Researcher: The target is an adenylyltransferase/cytidyltransferase family protein: MKIGYTTGVFDLFHVGHVNILKNARSMCDRLIVGVTTDDLVAYKNKKAVIPFHERCEIVRNIKHVDVVVPQEDLDKFKVWEKLKFDVLFVGDDWHKSPRWEDLEKKFDDVGVKVVYFPYTKGTSSTLINEILHKERTKLNGIEDKSNDNQPDNTINSMNQNI

The starting design is a 76-residue minibinder: MFIFEISEEIKEKLLKVFDEEQLEILLNYFKDYGEKKNGATSATITAKESKERTTYIIDFKNKDGNVLEFQFFVRN

The predicted pose of the binder on its target:
């Protein structure tokens, strides 16, 4: 039995999230999905629009998801030490960080395969946040670069946008 | 001490989906979450079946009663 793992915030759930989960499930026998807790999102100096419990409820109702677990640790290797999954599914922007090269080596040493997904164009959390930022700026008439709704780069944060 | 209250029937259903090692790993993961984050001292697992999925409901408790409910699906 091959256990797959993927993780994300899964805020403002959209079809890009469905595609990632569908593709992940097609490559394993059971898919475990870690949903980032509100405390962990806050630790990253961010805030999810949808509360953790509701994000879990949305994700666990997706056809391709077998098990939803709370994700409380950003370190995917520490999560592996607890869950012992066989395959890790991540967005294709993982290659841009030197830290990920070390993590790939750690996973290779323990026999865990890392699979990268291409980003699906269309609706995304980044696009939604960008639209909300534009509307807020119009209503307030104030330019504030510290605003929480500044869109993240879609290339850099596929798991964050999920 | 933390106690998982799981009927033999529920355990047998879970063992049809996960091997014994993986099931122990999953239950320990949920135990750690309930105990460390929410102060739970026990949990009860029940199941609700449908044609496509079995829903497992984990009710975490302390001395004052239920403190957290968590659900996950397992595909049939």
């Amino acid at each position: 039995m091959k256990i797959g793992y993927t993780t994300g915030v899964f805020d403002l759930f959209h079809v890009g999230h469905v595609n990632i989960l569908k593709n992940a499930r097609s490559m394993c026998d059971r898919l475990i999905v870690g949903v980032t807790t509100d405390d962990l999102v806050a630790y990253k100096n961010k805030k999810a629009v949808i509360p953790f419990h509701e994000r879990c409820e949305i994700v666990r109702n997706i056809k391709h998801v077998d098990v939803v677990v709370p994700q409380e640790d950003l370190d995917k290797f520490k999560v592996w030490e607890k869950l012992k999954f066989d395959v890790l599914f991540v967005g294709d922007d993982w290659h841009k960080s030197p830290r990920w090269e070390d993590l790939e080596k750690k996973f290779d040493d323990v026999g865990v395969k890392v699979v990268y997904f291409p980003y699906t164009k269309g609706t995304s959390s980044t696009l939604i946040n960008e639209i909300l930022h534009k509307e807020r700026t119009k209503l307030n008439g104030i330019e504030d670069k510290s605003n929480d709704n500044q869109p993240d780069n879609t290339i850099n944060s596929m798991n964050q946008n999920i | 001490m933390f106690i998982f209250e799981i009927s033999e029937e529920i355990k047998e259903k879970l063992l049809k989906v996960f091997d014994e090692e993986q099931l122990e790993i999953l239950l320990n993961y949920f135990k750690d979450y309930g105990e460390k984050k929410n102060g739970a001292t026990s949990a009860t697992i029940t199941a609700k079946e449908s044609k496509e999925r079995t829903t497992y409901i984990i009710d975490f408790k302390n001395k004052d009663g239920n403190v957290l409910e968590f659900q996950f699906f397992v595909r049939n």

Where do they meet?

Modeller: The site centres on a target strand running from Val67 to Gln71. The binder's second helix lays Tyr29, Phe30 and Tyr33 over the target's Val69 and Pro70. Its fourth strand, including Phe70, reaches the same target strand and a helix bearing Phe52, Cys56 and Arg60. All structures and binding effects here are computed, with none measured. Each candidate is compared with the template, the best design so far.

Researcher: What does Y29A do to the binder?

Modeller: Predicted binding is reduced. The binder's Tyr29 rests against the target's Val69, Lys82 and Leu83 and hydrogen-bonds to the backbone of its Pro70. Alanine has neither ring nor hydroxyl, which may be why the candidate finds no reliable placement. The template stays.

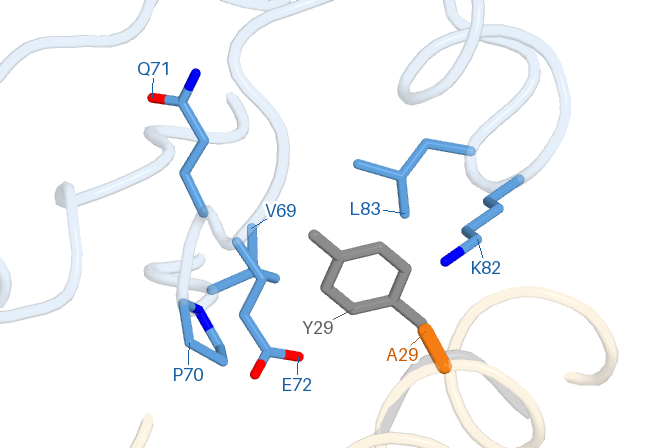
Y29A laid onto the earlier pose near target Val69, Pro70, Lys82 and Leu83, with the old side chain gray, the new orange and target residues blue. Throughout, dashed lines are the polar contacts of just the one model drawn; the text counts only contacts that most of the models share.

Researcher: And Y29W+R53T?

Modeller: The modelled interface deteriorates, and the binding position becomes uncertain. Tryptophan is bulkier than tyrosine and lacks its hydroxyl, while threonine is probably too short to copy the hydrogen bond from the binder's Arg53 to the backbone of target Arg60. Either could be responsible, and neither is kept.

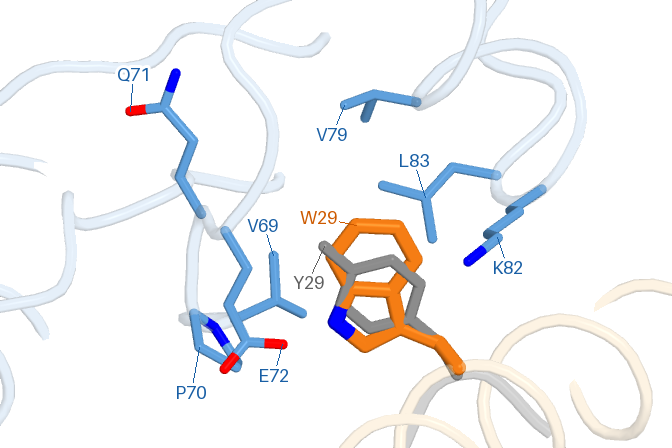
Y29W near target Val69, Pro70, Lys82 and Leu83.

Researcher: What about Y29L?

Modeller: It is computed to be unfavorable, again without a trustworthy pose. Leucine offers a greasy side chain for the target's Val69 and Leu83, but no flat ring or hydrogen-bond donor. Hydrophobicity alone seems insufficient, so Tyr29 remains.

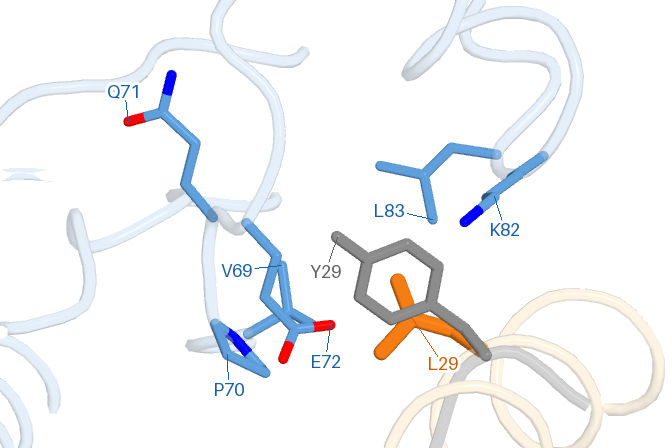
Y29L near target Val69, Pro70, Lys82 and Leu83.

Researcher: How does Q71P fare?

Modeller: Predicted binding is greatly improved, and this becomes the template. Proline touches target Arg60 as glutamine does, but its neighbours shift. The binder's Phe72 gives up contact with target Val67 and forms a backbone-to-backbone hydrogen bond with Val68. Binder Phe73 moves from target Arg60 and Asn61 to Asp66, and binder Phe30 gains target Pro70. Proline restricts the backbone, plausibly setting this strand up to pair with the target's.

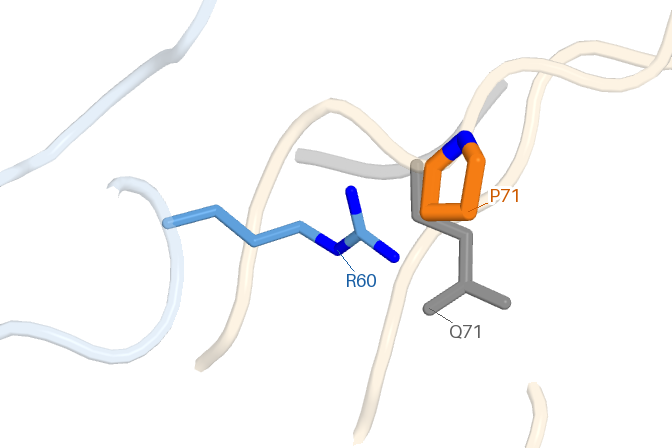
Q71P beside target Arg60.

Researcher: What happens with Y29M+Y33K?

Modeller: The modelled interface deteriorates sharply, leaving no dependable docking position. The binder trades two rings for flexible chains: Tyr29, and Tyr33, which lies against the target's Pro70 and Glu72. Lysine could in principle pair with that glutamate, but the lost aromatic surface probably matters more. Both mutations are dropped.

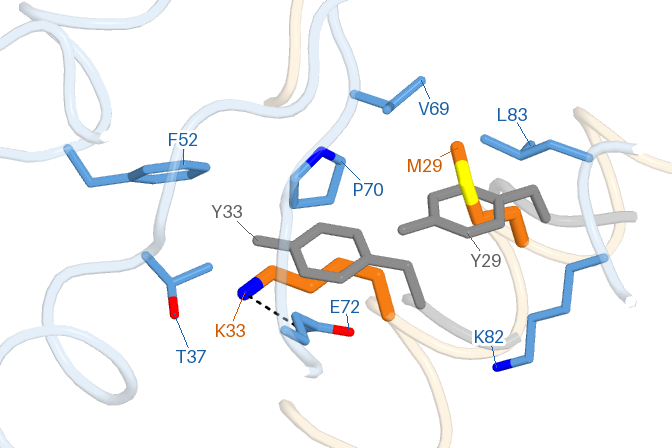
Y29M+Y33K near target Val69, Pro70, Glu72 and Leu83.

Researcher: And L26I+V74L?

Modeller: Predicted binding is essentially unchanged, so the template holds. The binder's Ile26 touches target Val67 just as leucine does, and its position 74 swaps contact with target Arg60 for Asn61. These conservative changes appear to exchange like for like.

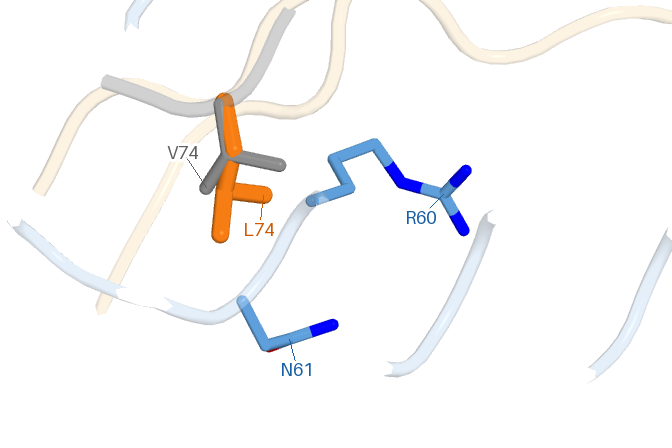
V74L beside target Arg60 and Asn61.

Researcher: What comes of Y33W+V74Q?

Modeller: The modelled interface improves, and both mutations enter the template. The binder's Trp33 still covers target Pro70 and Glu72 and adds a hydrogen bond to Glu72, as its ring NH allows. Binder Gln74 keeps the contact with target Arg60 and hydrogen-bonds to Asn61. A salt bridge also appears between binder Asp32 and target Lys82. Adding polar bonds while preserving packing may explain the gain, though neither mutation can be credited alone.

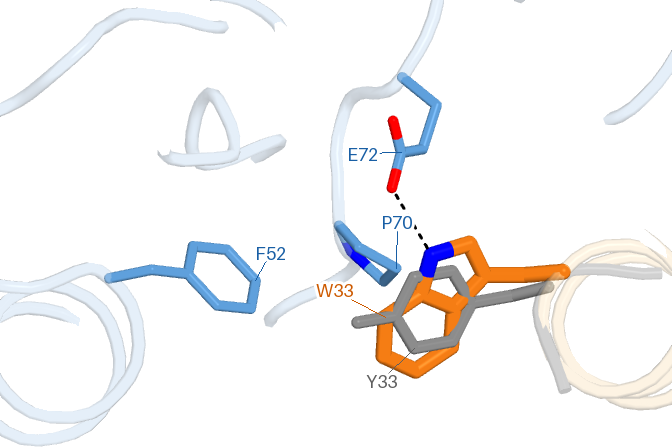
Y33W near target Phe52, Pro70 and Glu72.

Researcher: How about V17A+T55V?

Modeller: The pair is computed to be about neutral and is not adopted. Binder Ala17 loses valine's packing against target Arg30 but keeps the backbone hydrogen bond, which needs no particular side chain. Binder Val55 meets target Arg60, which threonine only grazes. Nearby, binder Arg53 approaches that like charge, and hydrogen bonds along the binder's fourth strand are reshuffled. Gains and losses seem to cancel.

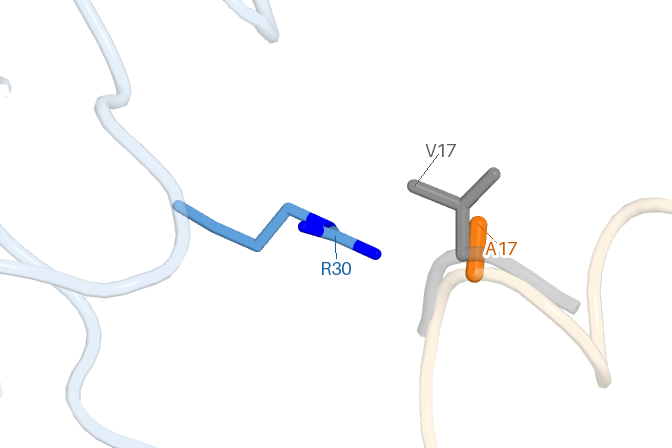
V17A beside target Arg30.

Researcher: And T55D?

Modeller: Predicted binding stays about level, as does the template. The binder's Asp55 turns a glancing contact into a salt bridge with target Arg60, and its Gln74 switches its hydrogen bond from Asn61 to that arginine. However, binder Pro71 loses a backbone hydrogen bond to Arg60, and binder Arg53 brings positive charge close. These costs may offset the bridge.

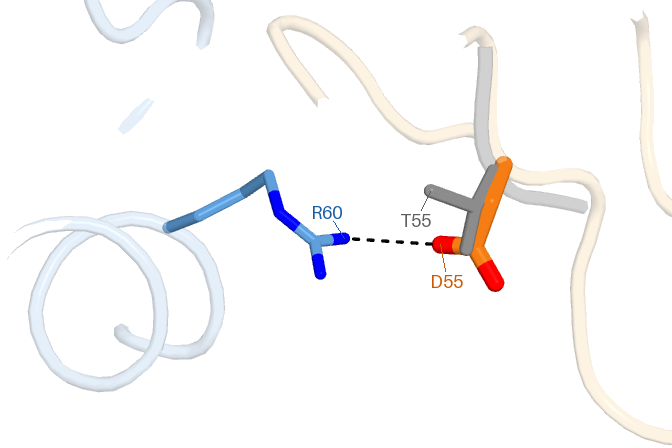
T55D beside target Arg60.

Researcher: What does E9K do?

Modeller: Predicted binding is effectively unchanged. Position 9, in the binder's first helix, has no lasting contact with the target as either glutamate or lysine, so the reversed charge has no evident partner. It is not carried forward.

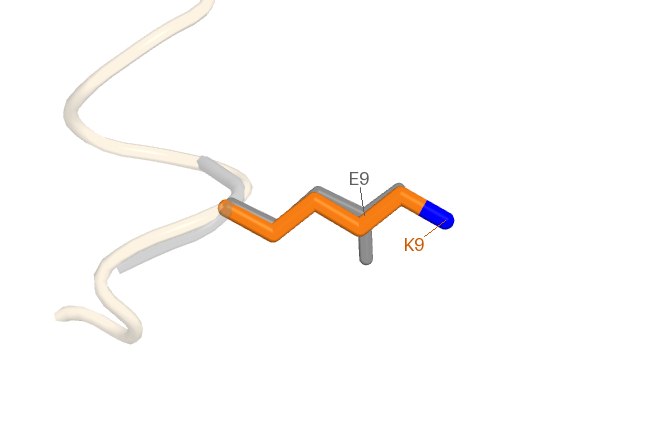
E9K, with no target residue close enough to be drawn.

Researcher: What about V17F+Y29H?

Modeller: This candidate is computed to be unfavorable and is set aside. Binder Phe17 keeps only the backbone hydrogen bond to target Arg30. Binder His29 still touches target Val69 and Leu83, but loses Lys82 and Pro70, including the hydrogen bond. The bridge from binder Asp32 to Lys82 goes too. Histidine's shorter reach is a likely cause, though the mutations are not separated.

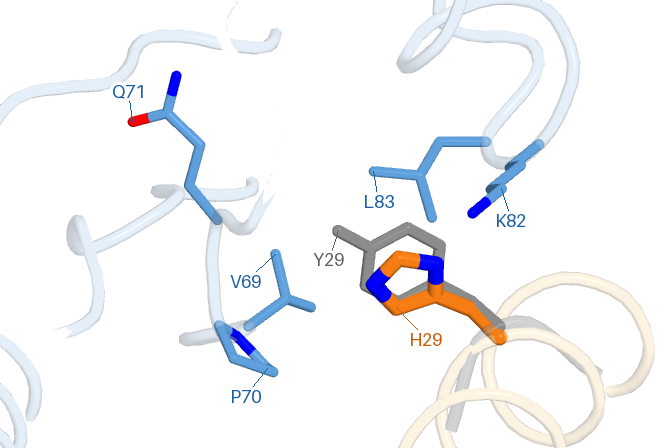
Y29H near target Val69, Pro70, Lys82 and Leu83.

Researcher: And F18W+F70I?

Modeller: Predicted binding is reduced, and the template stands. Binder Trp18 extends beyond the target's Arg30 and Val67 to Ile3 and Asp66. But where binder Phe70 spans target Phe52, Cys56, Val68, Val69 and Pro70, isoleucine reaches only Pro70. Extra contact at the rim apparently cannot make up for a poorly filled hydrophobic centre.

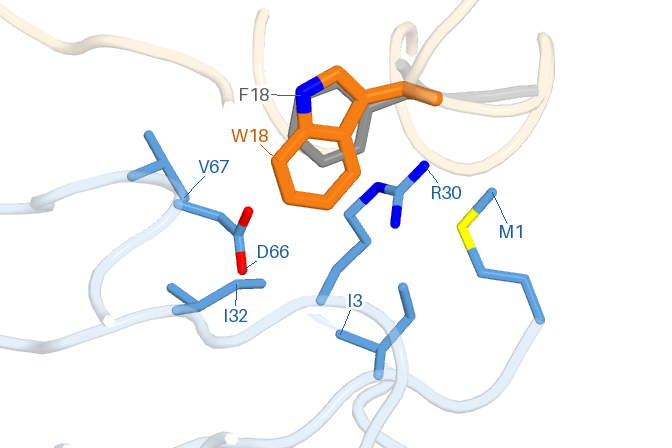
F18W near target Ile3, Arg30, Asp66 and Val67.

Researcher: How does F73S+Q74V fare?

Modeller: The modelled interface improves, making this the template. Binder Ser73 replaces a ring lying against target Asp66 with a hydrogen bond to that residue's backbone. Binder position 74 returns to valine, still touching target Arg60 but no longer bonding to Asn61. Binder Lys37 and Arg75 gain salt bridges to target Asp39 and Asp66 respectively, while the Asp32 bridge to target Lys82 lapses. A small polar residue may suit this acidic spot better than a ring, although the effect belongs to the pair.

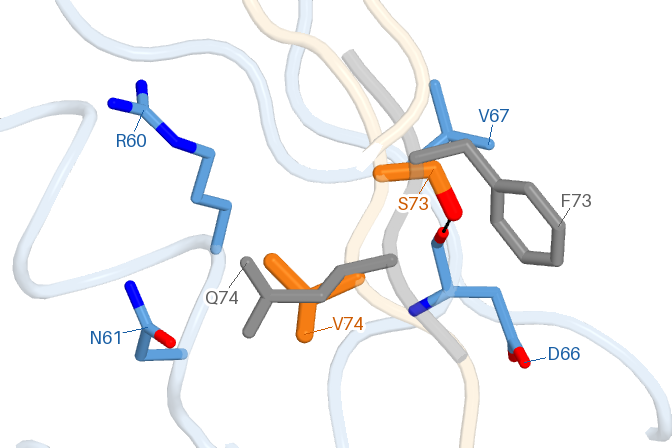
F73S+Q74V near target Arg60, Asn61, Asp66 and Val67.

Researcher: What happens with R53M+P71F?

Modeller: It is computed to be strongly unfavorable, so neither is kept. Binder Met53 touches target Asn61 without the hydrogen bond arginine now makes there. Binder Phe71 contacts target Arg60 but loses proline's backbone bond to it. The hydrogen bonds from binder Phe72 and Ser73 to the backbone of target Val68 and Asp66 also vanish. That fits proline organizing the strand, though R53M may contribute.

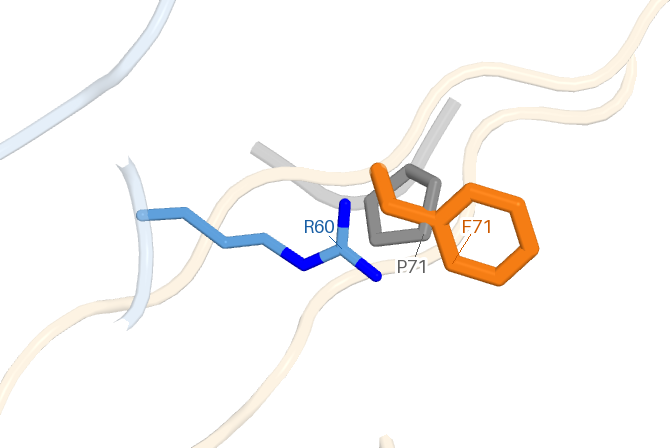
P71F beside target Arg60.

Researcher: And F70V?

Modeller: Predicted binding is greatly reduced, and Phe70 stays in the binder. Valine makes no stable contact with the patch formed by the target's Phe52, Cys56 and Val68 to Pro70. Binder Trp33 also loses its hydrogen bond to target Glu72, and binder Phe30 leaves target Pro70. This single mutation suggests that the ring anchors its surroundings too.

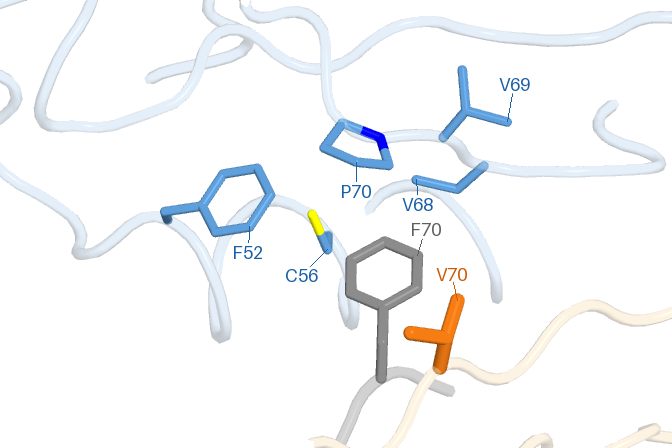
F70V near target Phe52, Cys56, Val68, Val69 and Pro70.

Researcher: What about V17F+F18L?

Modeller: The modelled interface fares about the same, and the template is retained. Binder position 17 keeps its backbone hydrogen bond to target Arg30, while Leu18 gives up phenylalanine's contacts with target Ile3, Arg30, Ile32 and Val67. The contacts do not explain why that costs so little; perhaps this edge bears little load.

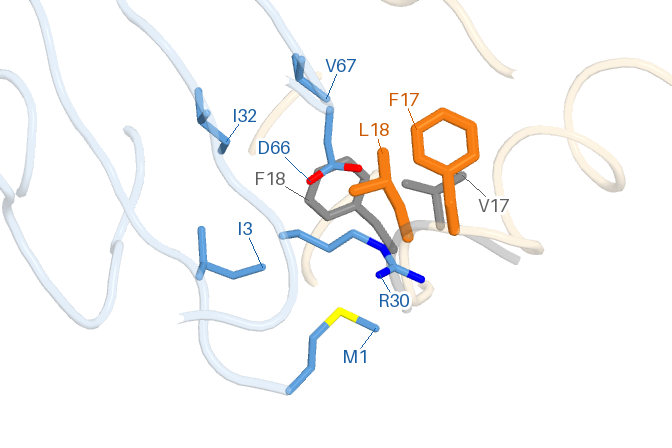
V17F+F18L near target Ile3, Arg30, Ile32 and Val67.

Researcher: How does Y29H+F70L do?

Modeller: The modelled interface deteriorates severely, with no convincing placement on the target, and the pair is discarded. Both binder rings bordering target Val69 and Pro70 give way to smaller side chains, probably weakening helix and strand contacts at once.

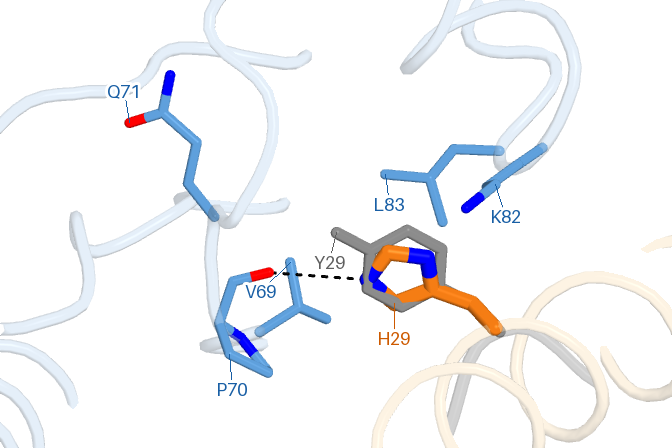
Y29H near target Val69, Pro70, Lys82 and Leu83.

Researcher: And F70Y+V74W?

Modeller: Predicted binding is much reduced, so the template stays. Binder Tyr70 hydrogen-bonds to the backbone of target Val68 but loses phenylalanine's hydrophobic contacts. Binder Trp74 reaches target Glu57 as well as Arg60, and the bridge from binder Lys37 to target Asp39 disappears. The hydroxyl may pull the ring out of its nonpolar seat, though tryptophan's bulk could share the blame.

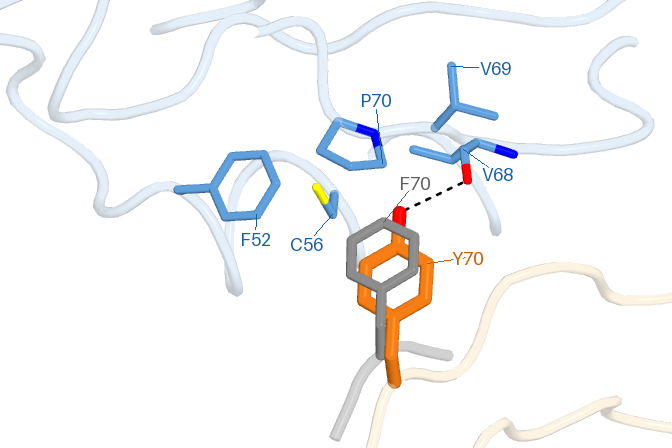
F70Y near target Phe52, Cys56, Val68, Val69 and Pro70.

Researcher: Which design comes out best overall?

Modeller: The one carrying Y33W+Q71P+F73S, with position 74 back at valine. Its predicted binding is greatly improved over the start, and its interface is modelled with confidence.

Its sequence is: MFIFEISEEIKEKLLKVFDEEQLEILLNYFKDWGEKKNGATSATITAKESKERTTYIIDFKNKDGNVLEFPFSVRN

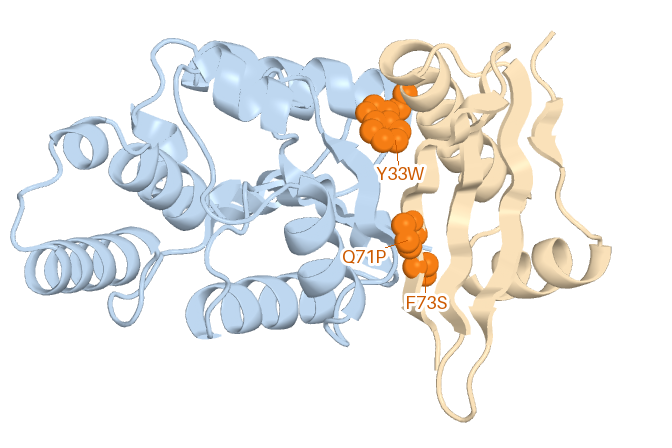
The final complex, with the target pale blue, the binder pale orange and side chains that differ from the start as orange spheres.

Researcher: What does this target want from a binder?

Modeller: The predictions favor aromatic side chains around the target's Val69 and Pro70. Binder position 70 suits phenylalanine, which also reaches target Phe52, Cys56 and Val68. Position 29 suits tyrosine, with its ring against target Leu83 and its hydrogen bond to the Pro70 backbone. Tryptophan at binder 33, bonding to target Glu72, is favored too, though that evidence comes from a paired change.

They also favor a binder strand that bonds to the target's backbone: proline at 71, supporting the pairing of residue 72 with target Val68, and probably a small polar residue at 73 beside target Asp66. Binder positions 9, 17, 18, 26 and 55 look more tolerant, and a new salt bridge to target Arg60 brings no predicted gain.

What the predictions argue against is replacing the binder's Tyr29, shrinking its Phe70 and, less certainly, adding a hydroxyl to that ring or giving up Pro71.